Side-chain edits to a minibinder against an Actinoplanes protein

The starting design is a 71-residue, three-helix minibinder that lies across strands and loops of its target, a DNA polymerase ligase N-terminal domain-containing protein from Actinoplanes. All structures and outcomes here come from computational prediction, with no binding measured.

Target sequence, possibly a single domain: MEPAFVLHDHRKPRPHFDLRLEEDGVLRSWAVPRGLPTDPARNRLAVAVPDHDLDHLTYTDADKSIADIGWWQEEDRNDKRIVFTLHGRDGSHRYALIHTDGVNWLLHRTKEQPR

Starting design: DEEEEEERRFERNMERFARKMIKTLRDLKSDNDDDDLDDLAGNSPHVVREILEEMPDWGEGNGDYRRFLFR

In silico complex, binder last:
Amino acid sequence: MEPAFVLHDHRKPRPHFDLRLEEDGVLRSWAVPRGLPTDPARNRLAVAVPDHDLDHLTYTDADKSIADIGWWQEEDRNDKRIVFTLHGRDGSHRYALIHTDGVNWLLHRTKEQPR
Amino acid sequence: DEEEEEERRFERNMERFARKMIKTLRDLKSDNDDDDLDDLAGNSPHVVREILEEMPDWGEGNGDYRRFLFR
């Protein structure tokens, strides 16, 4: 069974996005203040935050809505990076999360994209 | 005062983050055969600059930008 992902559009305390990937029975989560990158030449900060319960996949309220949802596929992983594809509402896109230090990660959109 | 001390702490954290990101990107080049990640590593000064530009936007407003990221 393919693991789920959700991208939340969250307005408090100020506008940002939350990327959540289902793994090992929880939602691994990163705040991505400026959203997912759309261009390989542009990169985004991703800040690891505590895991969330799976019922958060469909959670919404007045300040949190679902910007995208679907399933994800791990393509490559080591102790510093996760390369993965998000299969969302409007197609599939491939990214890399690269750990720098502590909670700070780099989110990169790869040049090669699925068809 | 507390506000000035917080600003100095923020600047030290930004400098530390920048140094560690540069190291991480250089280590990617030595640890992979992926052309896309090699290009990213080779462009590390630009990548670091892009990310550092995001970090002040976190604190815009009341300066408690770190708290909105921990949920």

The binder's first helix rests against target residues Ile98, Thr100, Asp101 and Asn104. Its second runs from the target's His108 and Lys111, past Leu106 and the stretch from Arg42 to Leu45, to Arg34 and Pro33. Its third reaches target Pro13, Ala31 and Val47. Each round edits the running best, initially this design, and all edits are to the binder.

Round 1 makes L28V+D36T+E54D, and predicted binding goes down. The variant cannot be placed reliably, so its contacts are unknown. In the starting design, Leu28 meets target Ile98, Asp36 hydrogen-bonds to target His108 and the Lys111 backbone, and Glu54 bonds to the target's Leu45 backbone. Shorter or differently shaped side chains may miss these partners, but no single edit can be blamed.

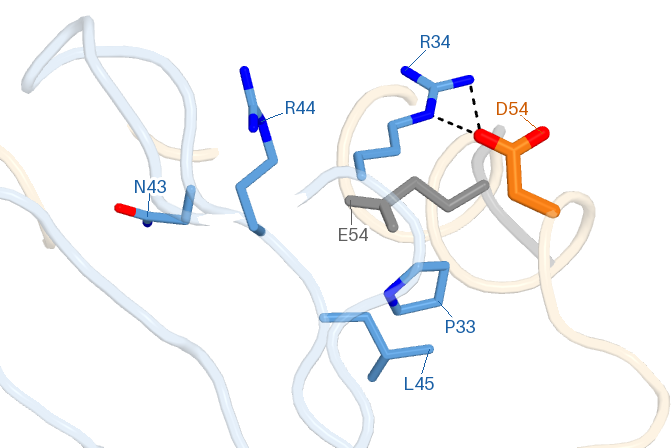
E54D near target Arg34, Arg44 and Leu45, with the old side chain gray, the new one orange and target residues blue. Each close-up shows one of several predicted models, with close polar atoms joined by dashes; some don't hold up in repeat predictions, and the text doesn't count them.

In round 2, D36E+E54F+W58L would seem to leave predicted affinity lower. Again the placement is uncertain. Glutamate lengthens the hydrogen-bonding side chain at 36, phenylalanine removes the polar group at 54 beside target Arg34 and Arg44, and leucine replaces the ring lying against target Pro33. Any of these could contribute.

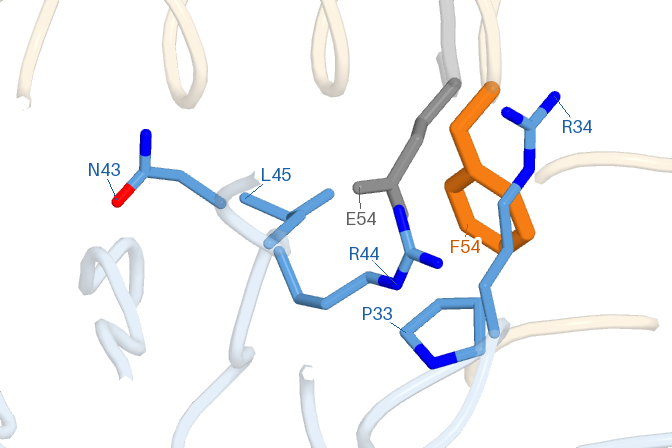
E54F near target Arg34, Arg44 and Leu45, with the variant overlaid on the earlier pose.

Round 3 tests W58L alone, and the substitution is about neutral for predicted affinity. Leucine keeps the contact with target Pro33. Elsewhere, binder Tyr65 reaches target Arg14, while binder Glu54 stops nestling against target Leu45. A smaller nonpolar group appears sufficient at 58, which points to the edits at 36 and 54 in the previous loss. The starting design remains the running best.

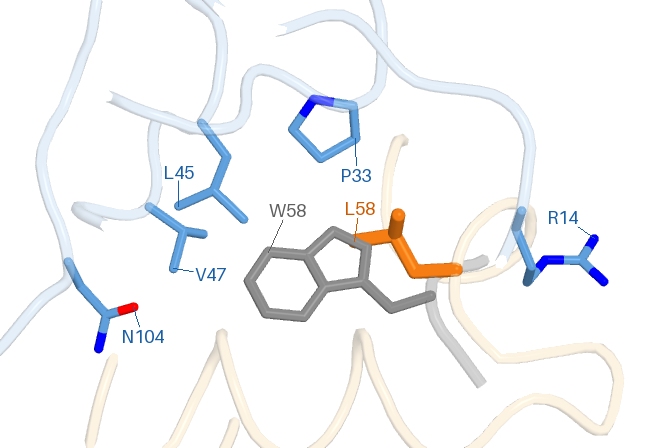
W58L among target Arg14, Pro33, Leu45 and Val47.

If round 4's D31T were made, binding would be expected to stay much the same. Binder Asp31, in the first helix, has no consistent partner on the target, which may explain the indifference. The variant's placement is uncertain, however, and the edit is not kept.

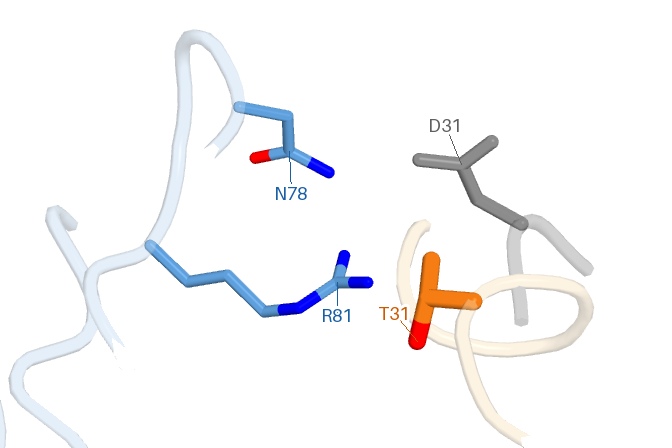
D31T near target Asn78 and Arg81, with the variant overlaid on the earlier pose.

In round 5, D31E+D35E+E50Q is predicted to be favorable for binding and becomes the running best. Glu31 only grazes target Asn78, and Glu35 has no regular partner. Gln50, in the second helix, keeps the glutamate's contacts with target Arg42 and Asn43 and adds a hydrogen bond to the Ala41 backbone. An amide can donate such a bond where a carboxylate cannot. Binder Glu54 also gains a salt bridge to target Arg44, and the third helix's contacts rearrange, so the credit cannot be assigned to one edit.

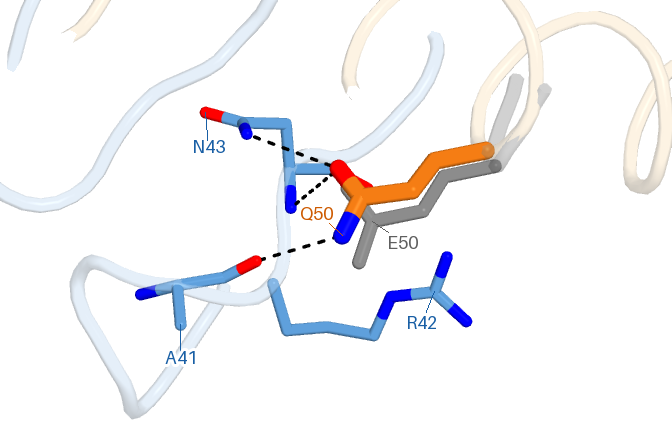
E50Q beside target Ala41, Arg42 and Asn43.

Round 6 makes M21L, and the variant's predicted affinity probably rises above the running best, which it replaces. Both side chains lie against target Thr100 from the first helix, and the only addition is contact between binder Gln50 and the body of target Asn43. The less flexible leucine may settle at lower cost, though the contacts say little about why.

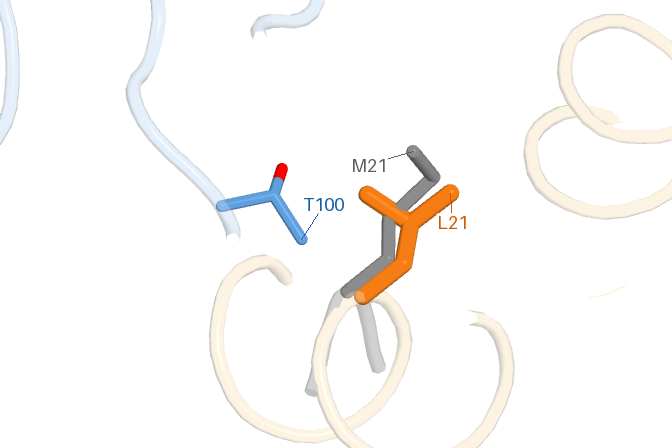
M21L beside target Thr100.

Round 7 makes E3L+L69F, and modelled binding goes down. Position 3 has no lasting contact in either form. In the third helix, Phe69 still meets target Val47 but lacks the backbone hydrogen bond that Leu69 makes to target Asn104, and binder Gln50 loses its recent contact. The missing bond or an exposed leucine at 3 could be the cost.

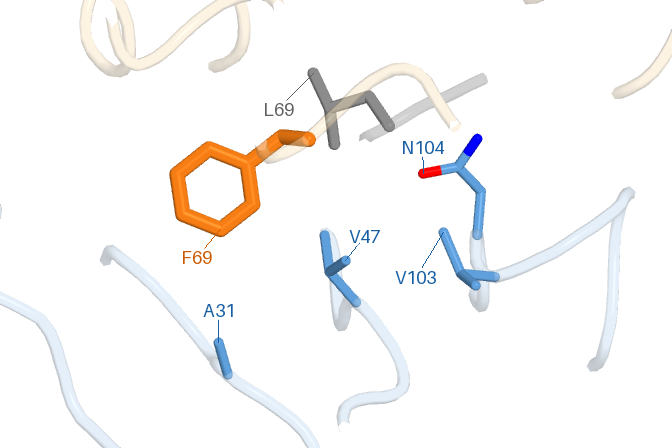
L69F near target Ala31, Val47 and Asn104.

It would seem that round 8's D57E+L69F leaves computed affinity lower. Glu57 retains the aspartate's salt bridge to target Arg34 and backbone bond to target Arg14. Phe69 spreads over target His16, Ala31 and Val47, but the bond to Asn104 is again absent, as is the bridge from binder Glu54 to target Arg44. L69F is common to both losses without being isolated in either.

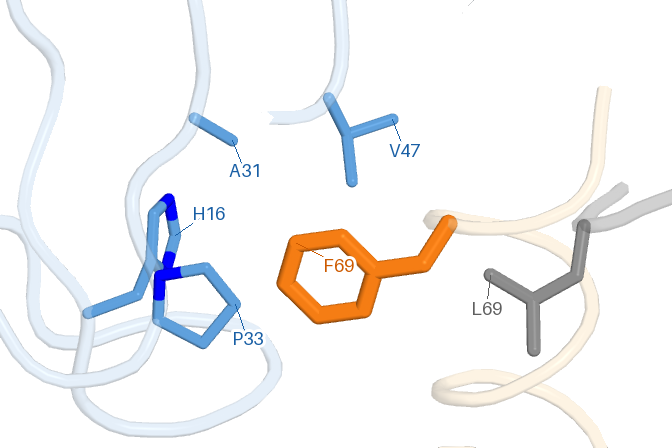
L69F near target His16, Ala31, Pro33 and Val47, with the old binder overlaid on the new pose.

In round 9, the F68D substitution reduces predicted affinity. Phe68 lies against target Val47, whereas the aspartate sits by target Pro13. Binder Leu69 also leaves target Val47, and binder Leu40 leaves target Leu106. A small, charged group is probably a poor cover for the nonpolar surface under the third helix.

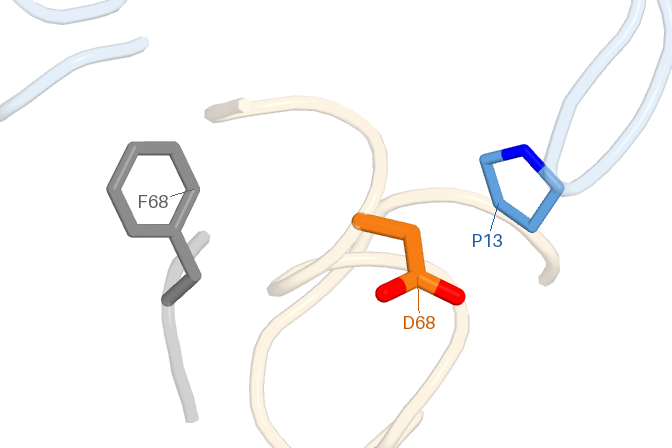
F68D near target Pro13, with the old binder overlaid on the new pose.

If I51R were made, as in round 10, binding would be expected to suffer. Ile51 fits among target Asn43, Arg44, Leu45 and Leu106, while the arginine holds no consistent contact. The binder shifts, its first helix finds new partners, and its Asp36 loses the hydrogen bonds to target His108 and Lys111. The site apparently cannot house a long, positive side chain.

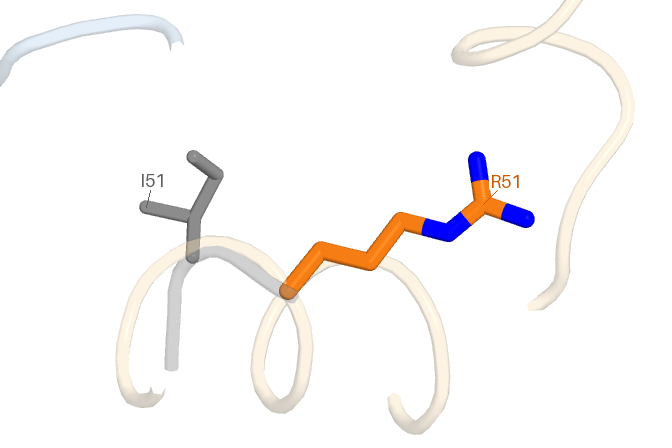
I51R with the old binder overlaid on the new pose and no target residue near enough to draw.

In round 11, V47M+I51A is predicted to be strongly unfavorable for binding. No dependable placement emerges. Binder Val47 and Ile51 sit one helical turn apart, and both cover target Leu106. Alanine likely leaves a cavity and methionine may crowd its surroundings, but their effects cannot be separated.

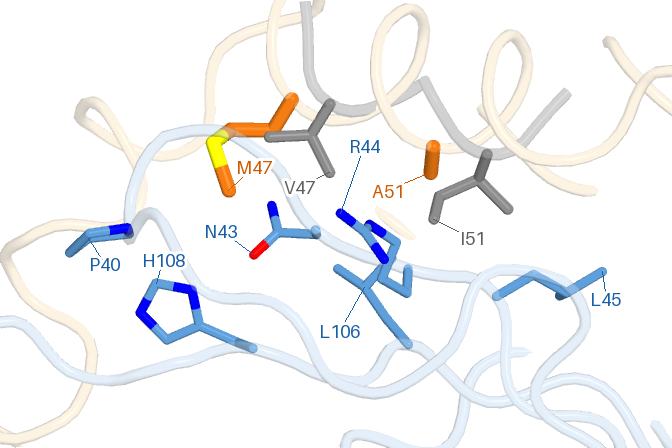
V47M+I51A near target Asn43, Arg44, Leu45 and Leu106.

Round 12 makes F17L+W58Y, and predicted affinity probably stays level with the running best. Leu17 keeps target Asn104 but gives up Thr100. Tyr58 keeps target Pro33, exchanges His16 and Ala31 for Leu45 and Val47, and hydrogen-bonds to the Leu45 backbone. Both edits may be tolerated, or they may offset each other, and neither is kept.

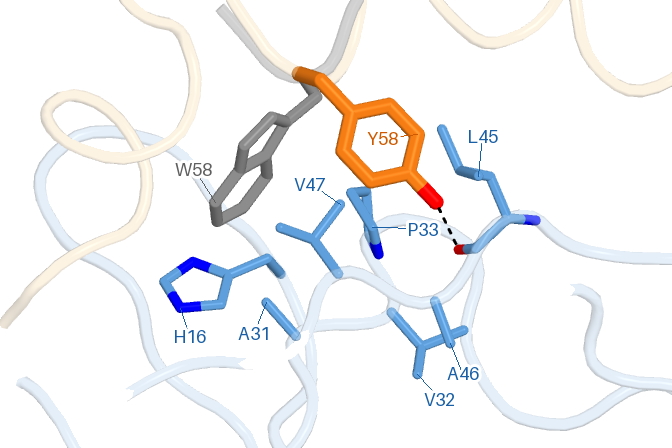
W58Y among target His16, Ala31, Pro33, Leu45 and Val47.

Round 13 makes L37F, and predicted binding goes up, giving a new running best. Early in the second helix, Leu37 touches only target Arg81, while the phenylalanine also reaches target Ile98. The broader ring plausibly covers more of this strand surface. Nearby, binder Glu35 forms a salt bridge with target Lys111 as binder Asp39 loses some contact with it.

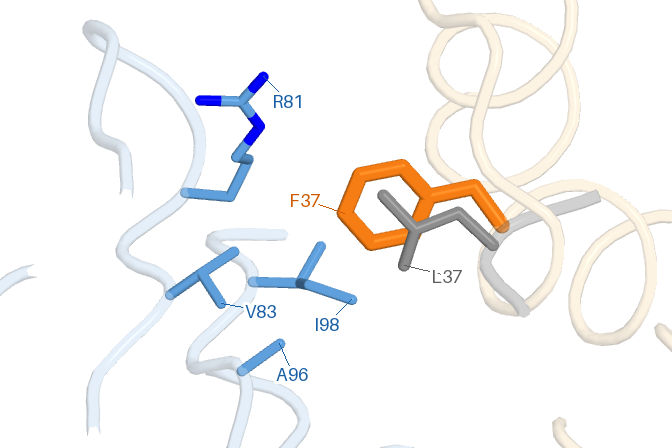
L37F near target Arg81, Val83, Ala96 and Ile98.

In round 14, E35R would seem to leave modelled affinity lower. The glutamate's bridge to target Lys111 disappears, and the arginine finds no stable partner. Binder Asp36 also loses some contact with that lysine, and gains at the binder's far end do not compensate. Repulsion between like charges is a reasonable explanation.

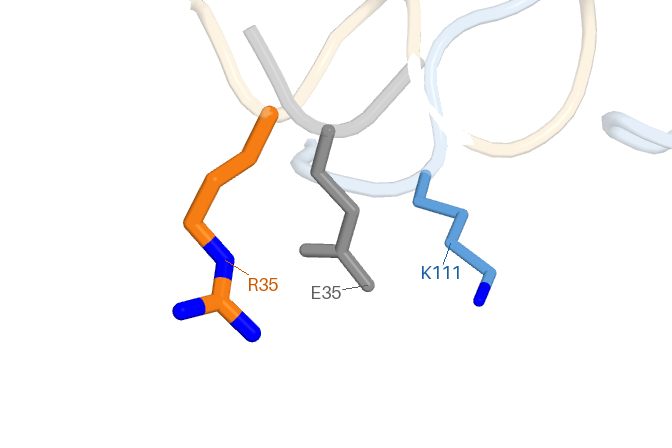
E35R near target Lys111.

Round 15's E54Q substitution is roughly neutral for predicted affinity and is not kept. Glutamine preserves the contacts with target Arg34, Arg44 and Leu45, including the backbone bond, and trades the Arg44 salt bridge for a hydrogen bond to the Asn43 backbone. Reach and hydrogen bonding may matter more here than charge, consistent with the losing variants that carry aspartate or phenylalanine.

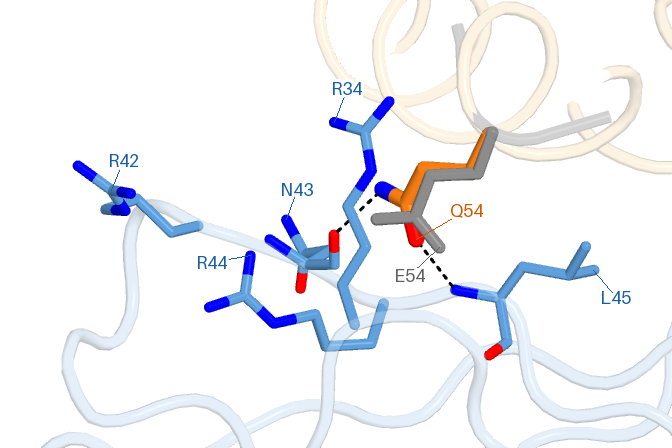
E54Q among target Arg34, Asn43, Arg44 and Leu45.

If round 16's T24R were made, predicted binding would probably be compromised. Thr24, in the first helix, only brushes target Ile98, His99 and Thr100. Arginine reaches target Lys80 and Ile98 and bonds to the His99 backbone, but binder Glu35 and Asp36 lose their polar links to target Lys111. The added bulk, or its charge beside Lys80, may unsettle the neighboring helix.

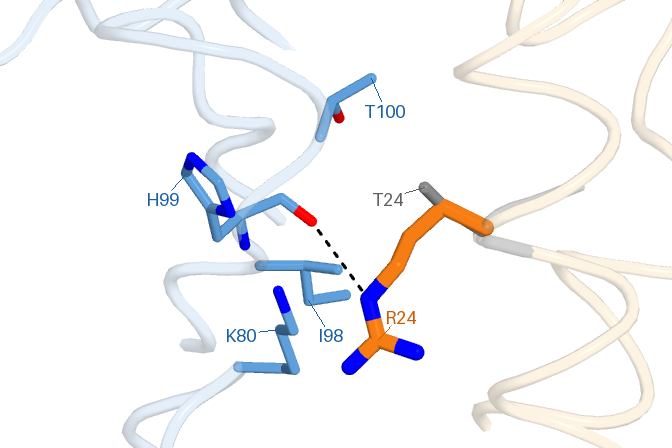
T24R near target Lys80, Ile98, His99 and Thr100.

In round 17, I51L+L69F is favorable for predicted binding and becomes the running best. Leu51 meets the same target residues as isoleucine, perhaps with a better fit. Leu69 has by now no persistent contact, whereas Phe69 covers target His16, Ala31, Pro33 and Val47. L69F also appears in two losing variants, so its value may depend on context, or I51L may supply the gain.

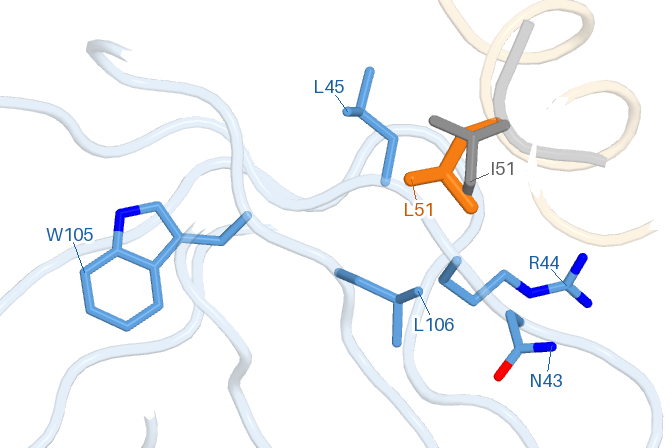
I51L among target Asn43, Arg44, Leu45 and Leu106.

Round 18 makes P56K, and predicted affinity probably rises above the running best, so the edit is kept. Neither residue touches the target consistently. Binder Trp58 gains target Arg14 and binder Asp39 regains contact with target Lys111, while Phe69 lets go of target His16 and Ala31. Removing proline may relax the end of the second helix, but the contacts do not establish a cause.

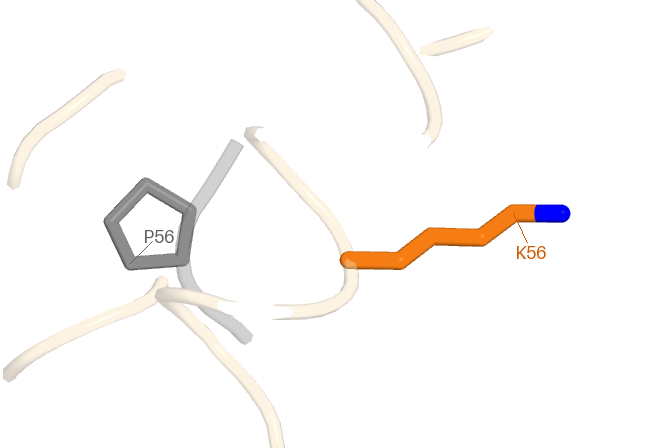
P56K with the old binder overlaid on the new pose and no target residue near enough to draw.

The best design overall carries M21L+D31E+D35E+L37F+E50Q+I51L+P56K+L69F. Its interface is modelled with confidence, and it is predicted to bind far better than the starting design.

Final design: DEEEEEERRFERNMERFARKLIKTLRDLKSENDDEDFDDLAGNSPHVVRQLLEEMKDWGEGNGDYRRFFFR

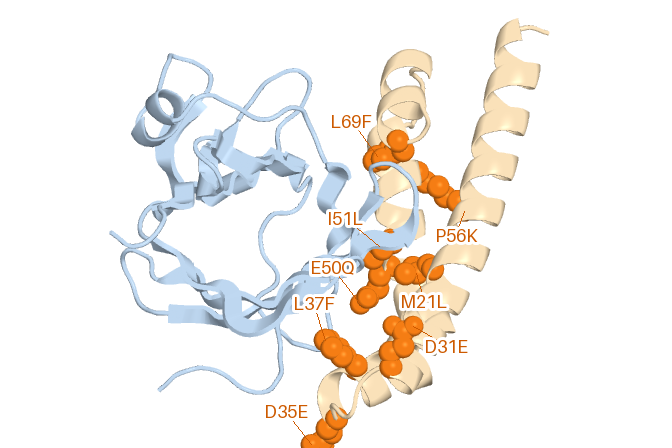
The final complex, with the target pale blue, the binder pale orange and side chains that differ from the start as orange spheres.

For this target, the predictions favor a nonpolar center on the binder's second helix, with leucine at 51 and valine at 47 over target Leu106 and its neighbors. Around it they favor leucine at 21 against target Thr100, phenylalanine at 37 against target Arg81, and phenylalanine at 68 over target Val47. Phenylalanine at 69 has mixed support, and 58 accepts tryptophan, leucine or possibly tyrosine beside target Pro33.

At the polar edges, the favored design has glutamine at binder position 50 and glutamate at 54, where glutamine also serves, bonding to the target backbone between Ala41 and Leu45. Acidic residues at 35, 36 and 39 suit the region around target His108 and Lys111. Binder Asp57 pairs with target Arg34, and binder Arg16 and Lys20 with target Asp101. Lysine is preferred to proline at 56. The predictions argue against arginine at 24, 35 or 51 and aspartate at 68. On the evidence of combined edits only, they also discourage shrinking 51, replacing Asp36, or placing a short or aromatic side chain at 54.